The target is an efflux RND transporter permease subunit from Gammaproteobacteria, possibly a single domain of it.

Target sequence: TNVQVQVLTSAPSLAPLEVERRITFPIEIAMGGLPSVTQVRSISKFGISVVTIVFDEQVDTYFARQLVLERLSQVRQQIPESIGSPEMGPISTGLGEIYQYELKPDQGRSNDPQYLRT

Starting binder sequence: HVPYERSDDDEELFRELVKFLYNAAKEKFGSKEDKIEYIREKVKELVGKLLEDPENRELFERALSEIVQ

Here is the predicted structure of the unmutated complex.
């Protein structure tokens, strides 16, 4: 089966078209350029965006997640924090959510994203 | 060149949400009952507005029963 990475964004004040334009499209565009991606699927509904990035099954899941994390850091600079913050989902674990849950109230947890902001 | 597929299917949304949350719940809780409670709480938090529609509540419950072991 193919490796899949999901990005979930809560945007509780946005109607579906606003979610699509302001959240989903920027994420899709950023992820479309990743190597070994075979498909990008998305759903935009009131207050929520789910983007699923499908990679070749030869791709290492940890590597795929690292690629998505890097692009997601860049996309977060383009999405106003007041409307939503994208979160990468776990590979069937809670690691991704644990990072995202703790990072929302705390901004000092990562060594590498500093240079990715620019 | 990557194909993009966009969906507006409510049933697909609830299946993807429950999958996402179930994977997170498996890391946090040992019992099925606790995992289900976590998922219910998070879905209400994330998409409570959508749950005002009874048809969406039914789609959520179906996804929950199909996915959570």
């Amino acid at each position: 089966t193919n490796v899949q990475v999901q990005v979930l964004t809560s945007a509780p004040s946005l109607a579906p078209l606003e979610v699509e334009r302001r959240i989903t499209f920027p994420i899709e565009i950023a992820m479309g350029g990743l190597p070994s991606v075979t498909q990008v699927r998305s759903i935009s509904k009131f207050g929520i965006s789910v983007v699923t990035i499908v990679f070749d099954e030869q791709v290492d899941t940890y590597f795929a997640r690292q690629l998505v994390l890097e692009r997601l850091s860049q996309v977060r600079q383009q999405i106003p924090e007041s409307i939503g913050s994208p979160e990468m989902g776990p590979i069937s674990t809670g690691l991704g959510e644990i990072y995202q849950y703790e990072l929302k109230p705390d901004q000092g947890r990562s060594n590498d994203p500093q240079y990715l902001r620019t | 060149h990557v194909p993009y597929e966009r969906s507006d299917d409510d049933e697909e949304l609830f299946r993807e949400l429950v999958k996402f949350l179930y994977n997170a719940a498996k890391e946090k809780f040992g019992s099925k009952e606790d995992k289900i409670e976590y998922i219910r709480e998070k879905v209400k938090e994330l998409v409570g507005k959508l749950l005002e529609d009874p048809e969406n509540r039914e789609l959520f419950e179906r996804a929950l029963s199909e996915i959570v072991q």

All the structures and binding effects described here were computed, and none was measured.

## Round 1: P3K and E5R

Both changes fell in the binder's short strand. Pro3 made a backbone hydrogen bond with the target's Val40, while Glu5 paired with the backbone of target Val40 and Ser42 and hydrogen bonded to Gln39.

Think of this pair as a predicted upgrade to binding. Lys3 extended the backbone pairing to target Thr38, plausibly because it has the amide hydrogen that proline lacks. Arg5 kept its pairing and lay against target Arg41 despite their like charges, and binder Arg6 gained a salt bridge to target Glu20. Neither change was tested alone, and both went into the template, the design on which later changes were made.

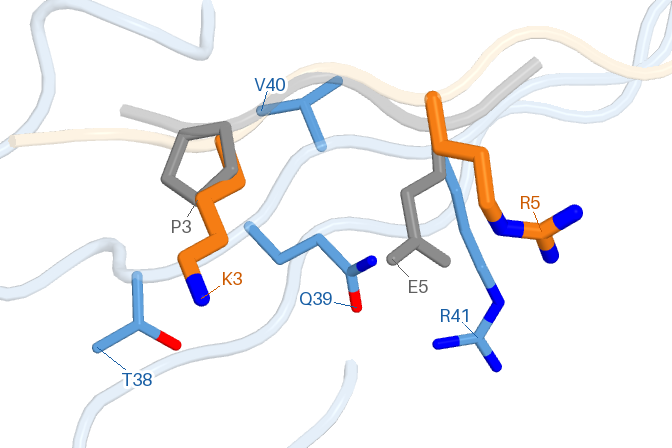
P3K and E5R beside target Thr38, Gln39, Val40 and Arg41, with old side chains gray, new ones orange and target residues blue. The close-ups each come from a single predicted structure, whose polar contacts are dashed; the description keeps to bonds found in a majority of the models.

## Round 2: D10N

Asp10, in the binder's first helix, formed a salt bridge with the target's Lys45.

With D10N, predicted association was on par with the template, which stayed as it was. The pose shifted and Asn10 hydrogen bonded to the same lysine, so a neutral polar partner seemed sufficient.

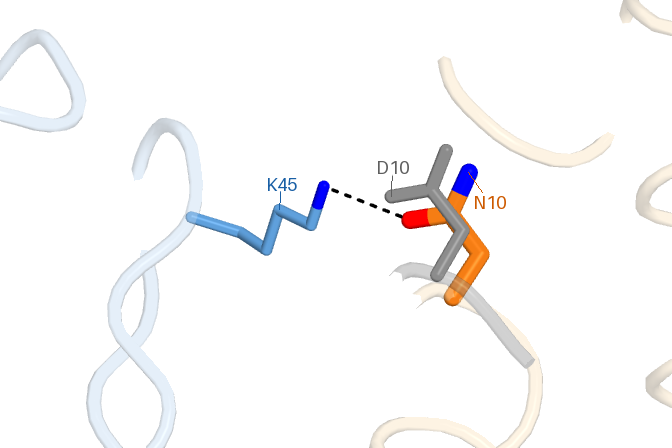
D10N next to the target's Lys45.

## Round 3: F20N

Further along that helix, Phe20 rested against Gln6 and Leu8 of a target strand.

The model made F20N a large regression from the template, and it was dropped. Asn20 hydrogen bonded to target Gln6 but lost Leu8, and in the shifted pose binder Leu17 left target Ile48. A small amide probably could not replace the ring's broad nonpolar surface.

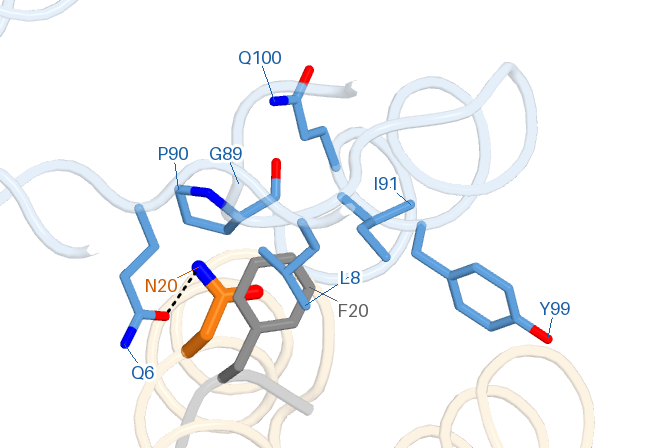
F20N with target Gln6, Leu8, Gly89, Pro90, Ile91, Tyr99 and Gln100.

## Round 4: V2L and F20Y

Val2, in the binder's opening loop, touched target Gly32, Val37 and Gln39, while Phe20 again started against target Gln6 and Leu8.

With both changes in, modelled binding dropped, and the template stood. The pose moved and Leu2 found no lasting partner. Tyr20 kept the ring's contacts and also reached target Met88 and Gly89. That makes the loss at position 2 a reasonable suspect, although the added hydroxyl cannot be cleared.

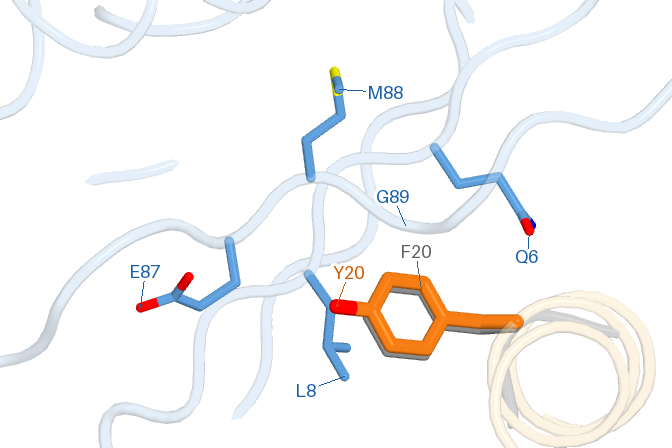
F20Y with target Gln6, Leu8, Glu87, Met88 and Gly89, the old binder laid onto the new pose.

## Round 5: S7L and L50E

Ser7, in the loop after the binder's strand, paired with the backbone of target Ser42. Leu50, in the second helix, only grazed target Lys45 and Phe46.

Predicted affinity increased relative to the template, and both changes were carried forward. Leu7 kept the backbone pairing and added a nonpolar contact with target Ile43. The pose shifted, bringing binder Glu50, Asp10, Leu13 and Phe14 against target Phe46. Better burial of these greasy target side chains is a likely explanation, though the credit cannot be divided between the changes.

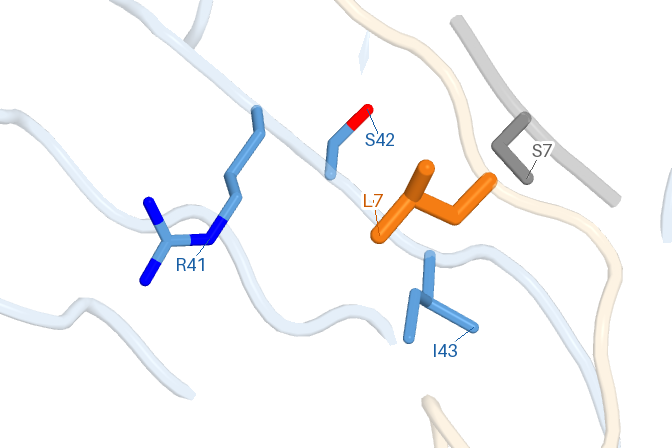
S7L alongside target Arg41, Ser42 and Ile43.

## Round 6: K19Q

Lys19, in the binder's first helix, hydrogen bonded to target Gln4, leaned on Gln6 and sat near the like charge of Arg41.

K19Q was expected to make binding weaker, and it was not kept. Gln19 only brushed target Gln6, and binder Leu13 and Glu16 lost touch with target Ile48 and Val50, respectively. This loosening may have outweighed any relief of charge repulsion.

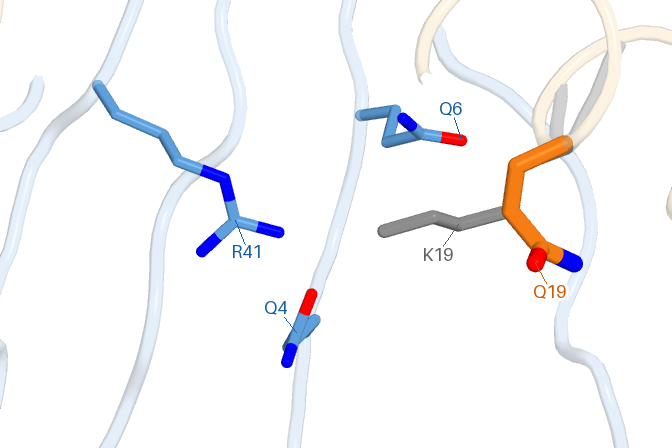
K19Q near target Gln4, Gln6 and Arg41.

## Round 7: L13E and F14V

The binder's Leu13 sat among target Ile43, Lys45, Phe46 and Ile48, and its neighbour Phe14 touched target Phe46.

This pair amounted to a large downgrade in predicted binding and was discarded. Glu13 gained a salt bridge to target Lys45 but lost Phe46 and Ile48, while Val14 still reached Phe46. A carboxylate probably suits this mostly nonpolar patch poorly, though shrinking residue 14 may also have cost something.

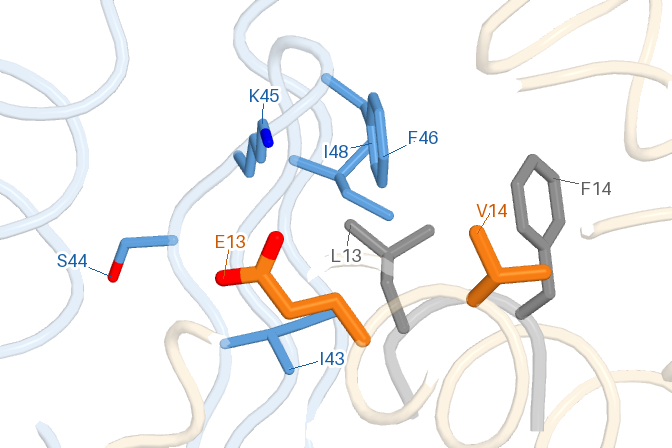
L13E and F14V with target Ile43, Ser44, Lys45, Phe46 and Ile48.

## Round 8: D10N

D10N came up again, now in a template where Asp10 touched target Phe46 as well as forming its salt bridge with Lys45.

Computed association was once more level with the template, so Asp10 stayed. Asn10 hydrogen bonded to the lysine and kept the ring contact, again suggesting that the charge was dispensable. Binder Lys19 lost target Gln4 and Gln6 at no evident cost, which tempers the explanation for round 6.

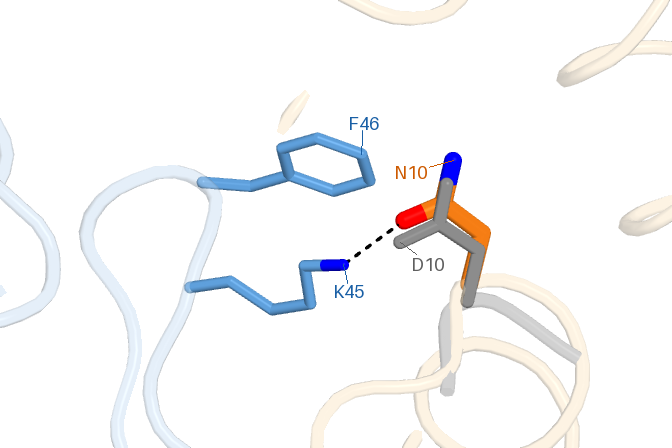
D10N beside target Lys45 and Phe46.

## Round 9: E16N and F20T

The binder's Glu16 hydrogen bonded to target Gln6 and Thr52, formed a salt bridge with Arg41 and touched Val50. Phe20 by now covered target Gln6, Leu8, Glu87, Met88 and Gly89.

The prediction was a steep regression, and the template was retained. In the shifted pose, Asn16 held only target Val50 and Thr20 only Gln6. A polar network and a broad ring contact disappeared together. Given round 3, losing the ring could explain much of this, so the worth of Glu16 remained uncertain.

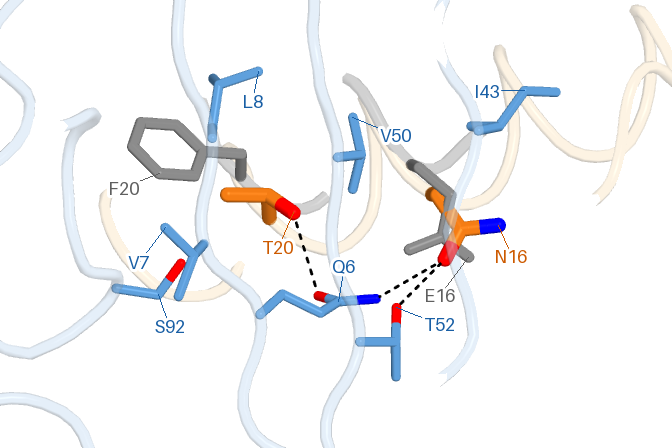
E16N and F20T with target Gln6, Val7, Leu8, Ile43, Val50, Thr52 and Ser92.

## Round 10: E12D

Glu12, in the binder's first helix, made only glancing contact with target Ile43.

With E12D, binding rose according to the model, and the change joined the template. Asp12 was just as marginal a contact. Elsewhere, binder Asp10 settled against target Lys45 and binder Leu46 against target Ile48, while binder Leu17 and Asn23 lost target Ile48 and Ser92, respectively. These exchanges do not clearly explain the gain.

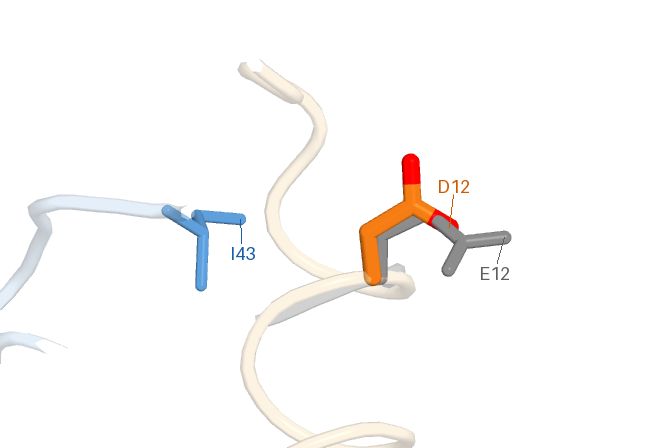
E12D near the target's Ile43.

## Round 11: Y4F

Tyr4, on the binder's strand, lay against target Glu28 and Val40.

Predicted affinity was maintained after Y4F, and the template kept its tyrosine. Phe4 held both contacts and also touched target Gly32. The ring apparently did the work here, with little need for the hydroxyl.

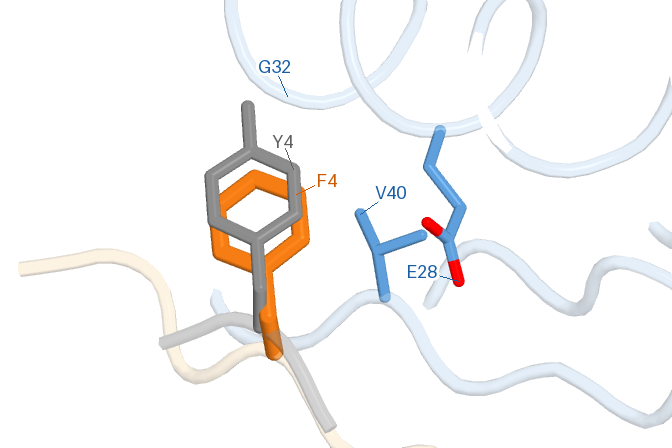
Y4F with target Glu28, Gly32 and Val40.

## Round 12: L17K and L46V

The binder's Leu17, in the first helix, touched target Leu8, and its Leu46, in the second, touched target Ile48.

Together these changes were predicted to make binding far weaker, and they were set aside. The variant could not be placed reliably on the target, so there were no new contacts to interpret. Putting a charge into a nonpolar patch while shortening another leucine could have disturbed the interface or the packing of the binder's helices.

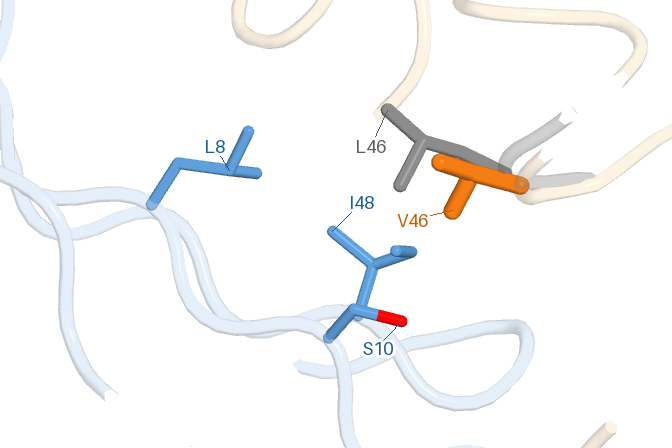
L46V with target Leu8, Ser10 and Ile48, the variant laid onto the earlier design's pose.

## Round 13: D34Q

Asp34, in the binder's second helix, had no consistent partner on the target.

D34Q was a neutral change for predicted binding and was not adopted. Gln34 found no partner either, as one would expect of a position away from the interface.

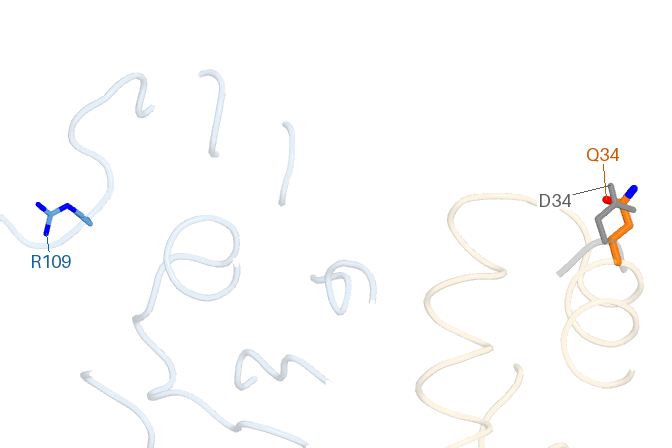
D34Q shown with the target's Arg109.

## Round 14: D12E and L13F

The binder's Asp12 skimmed target Ile43, while Leu13 nestled among target Ile43, Lys45, Phe46 and Ile48.

Modelled association was disfavored relative to the template, which was left alone. Glu12 stayed marginal and Phe13 reached the same residues as the leucine had, but binder Leu17 lost target Leu8. The ring may have been too bulky. However, D12E undid the gain of round 10 and could account for the decline by itself.

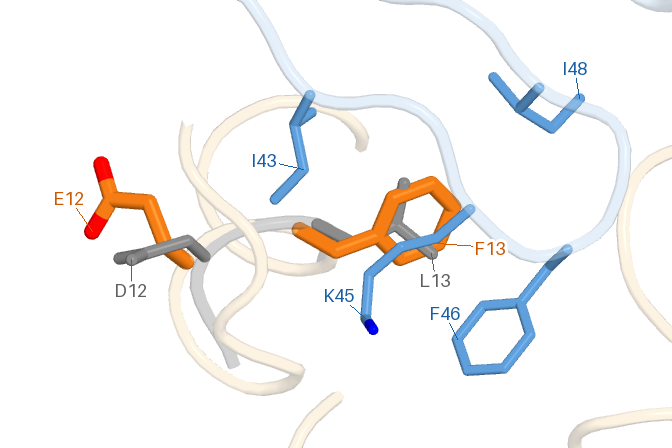
D12E and L13F with target Ile43, Lys45, Phe46 and Ile48, the old binder laid onto the new pose.

## Round 15: E27A and D34H

Glu27, late in the binder's first helix, rested on target Pro90, and Asp34 remained clear of the target.

The prediction showed no real difference from the template, and neither change was taken up. The pose shifted, leaving Ala27 just within reach of target Pro105 and His34 without a partner. The contact between residue 27 and Pro90 therefore seemed to contribute little.

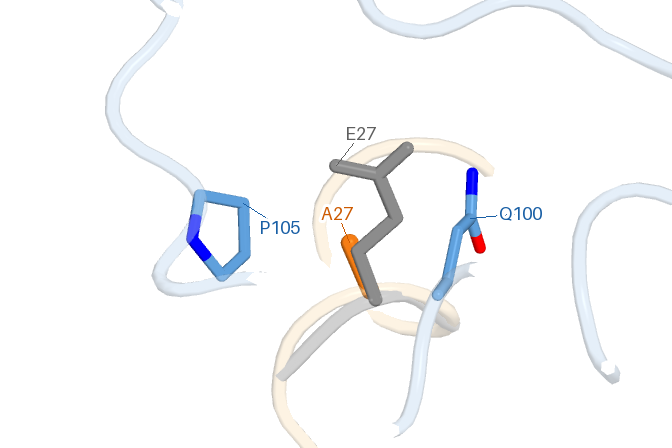
E27A with target Gln100 and Pro105, the old binder laid onto the new pose.

## Round 16: K19N and F29I

In this template, Lys19 leaned on target Gln6 near Arg41, while Phe29, in a binder loop, made no persistent target contact.

Binding held steady in the model, and the template was unchanged. Asn19 hydrogen bonded to target Gln6, and Ile29 stayed out of the interface. Engaging Gln6 may be why asparagine was tolerated where glutamine was not, though the template and the accompanying change also differed.

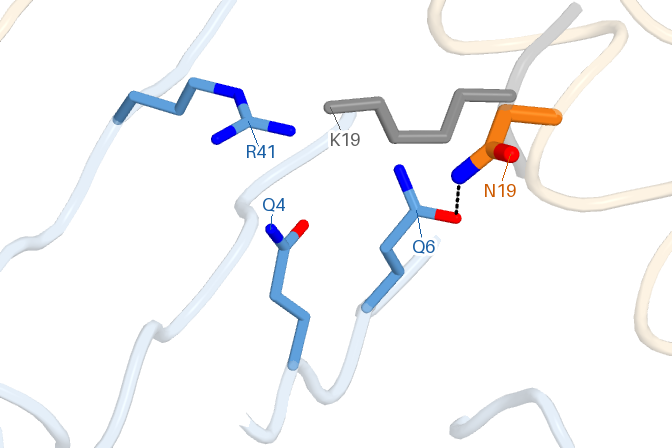
K19N near target Gln4, Gln6 and Arg41.

## What the predictions favor

The best design overall was the template from round 10, carrying P3K, E5R, S7L, E12D and L50E. Its predicted binding was far better than that of the start, with a confidently modelled interface.

Final binder sequence: HVKYRRLDDDEDLFRELVKFLYNAAKEKFGSKEDKIEYIREKVKELVGKELEDPENRELFERALSEIVQ

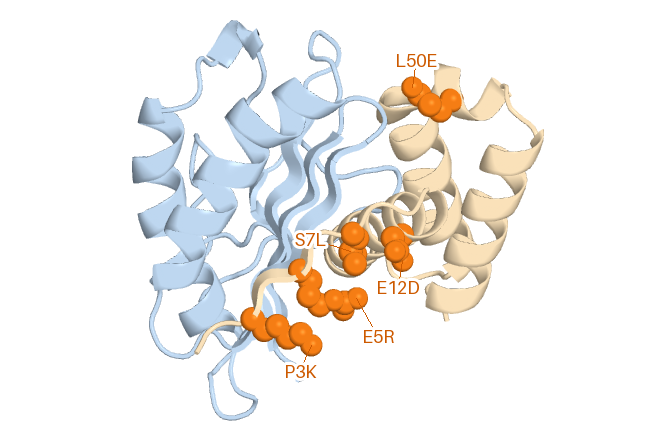
The final complex, with the target pale blue, the binder pale orange and side chains that differ from the start as orange spheres.

The predictions favor a binder whose residues 3 to 7 pair with the backbone of target Thr38, Val40 and Ser42. Along that stretch, the best design had a non-proline residue at 3, an aromatic ring at 4, an arginine at 6 facing target Glu20 and Glu28, and a leucine at 7 against Ile43.

From the helices, they favor nonpolar cover for target Leu8, Ile43, Phe46 and Ile48, supplied by binder Leu13, Phe14, Leu17, Leu46 and Val47, with Phe20 spanning target Gln6, Leu8 and Glu87 to Gly89. Polar partners belong alongside: aspartate or asparagine at 10 for target Lys45, Glu16 for target Gln6, Arg41 and Thr52, and lysine or perhaps asparagine at 19. Aspartate was preferred to glutamate at 12 for unclear reasons, while positions 27, 29 and 34 tolerated the changes tried.

Above all, the predictions argue against a small polar residue at 20 and, with less certainty because those changes came in pairs, against charge at 13 or 17. At positions 13 and 20, a new salt bridge or hydrogen bond did not rescue designs that had lost nonpolar contact.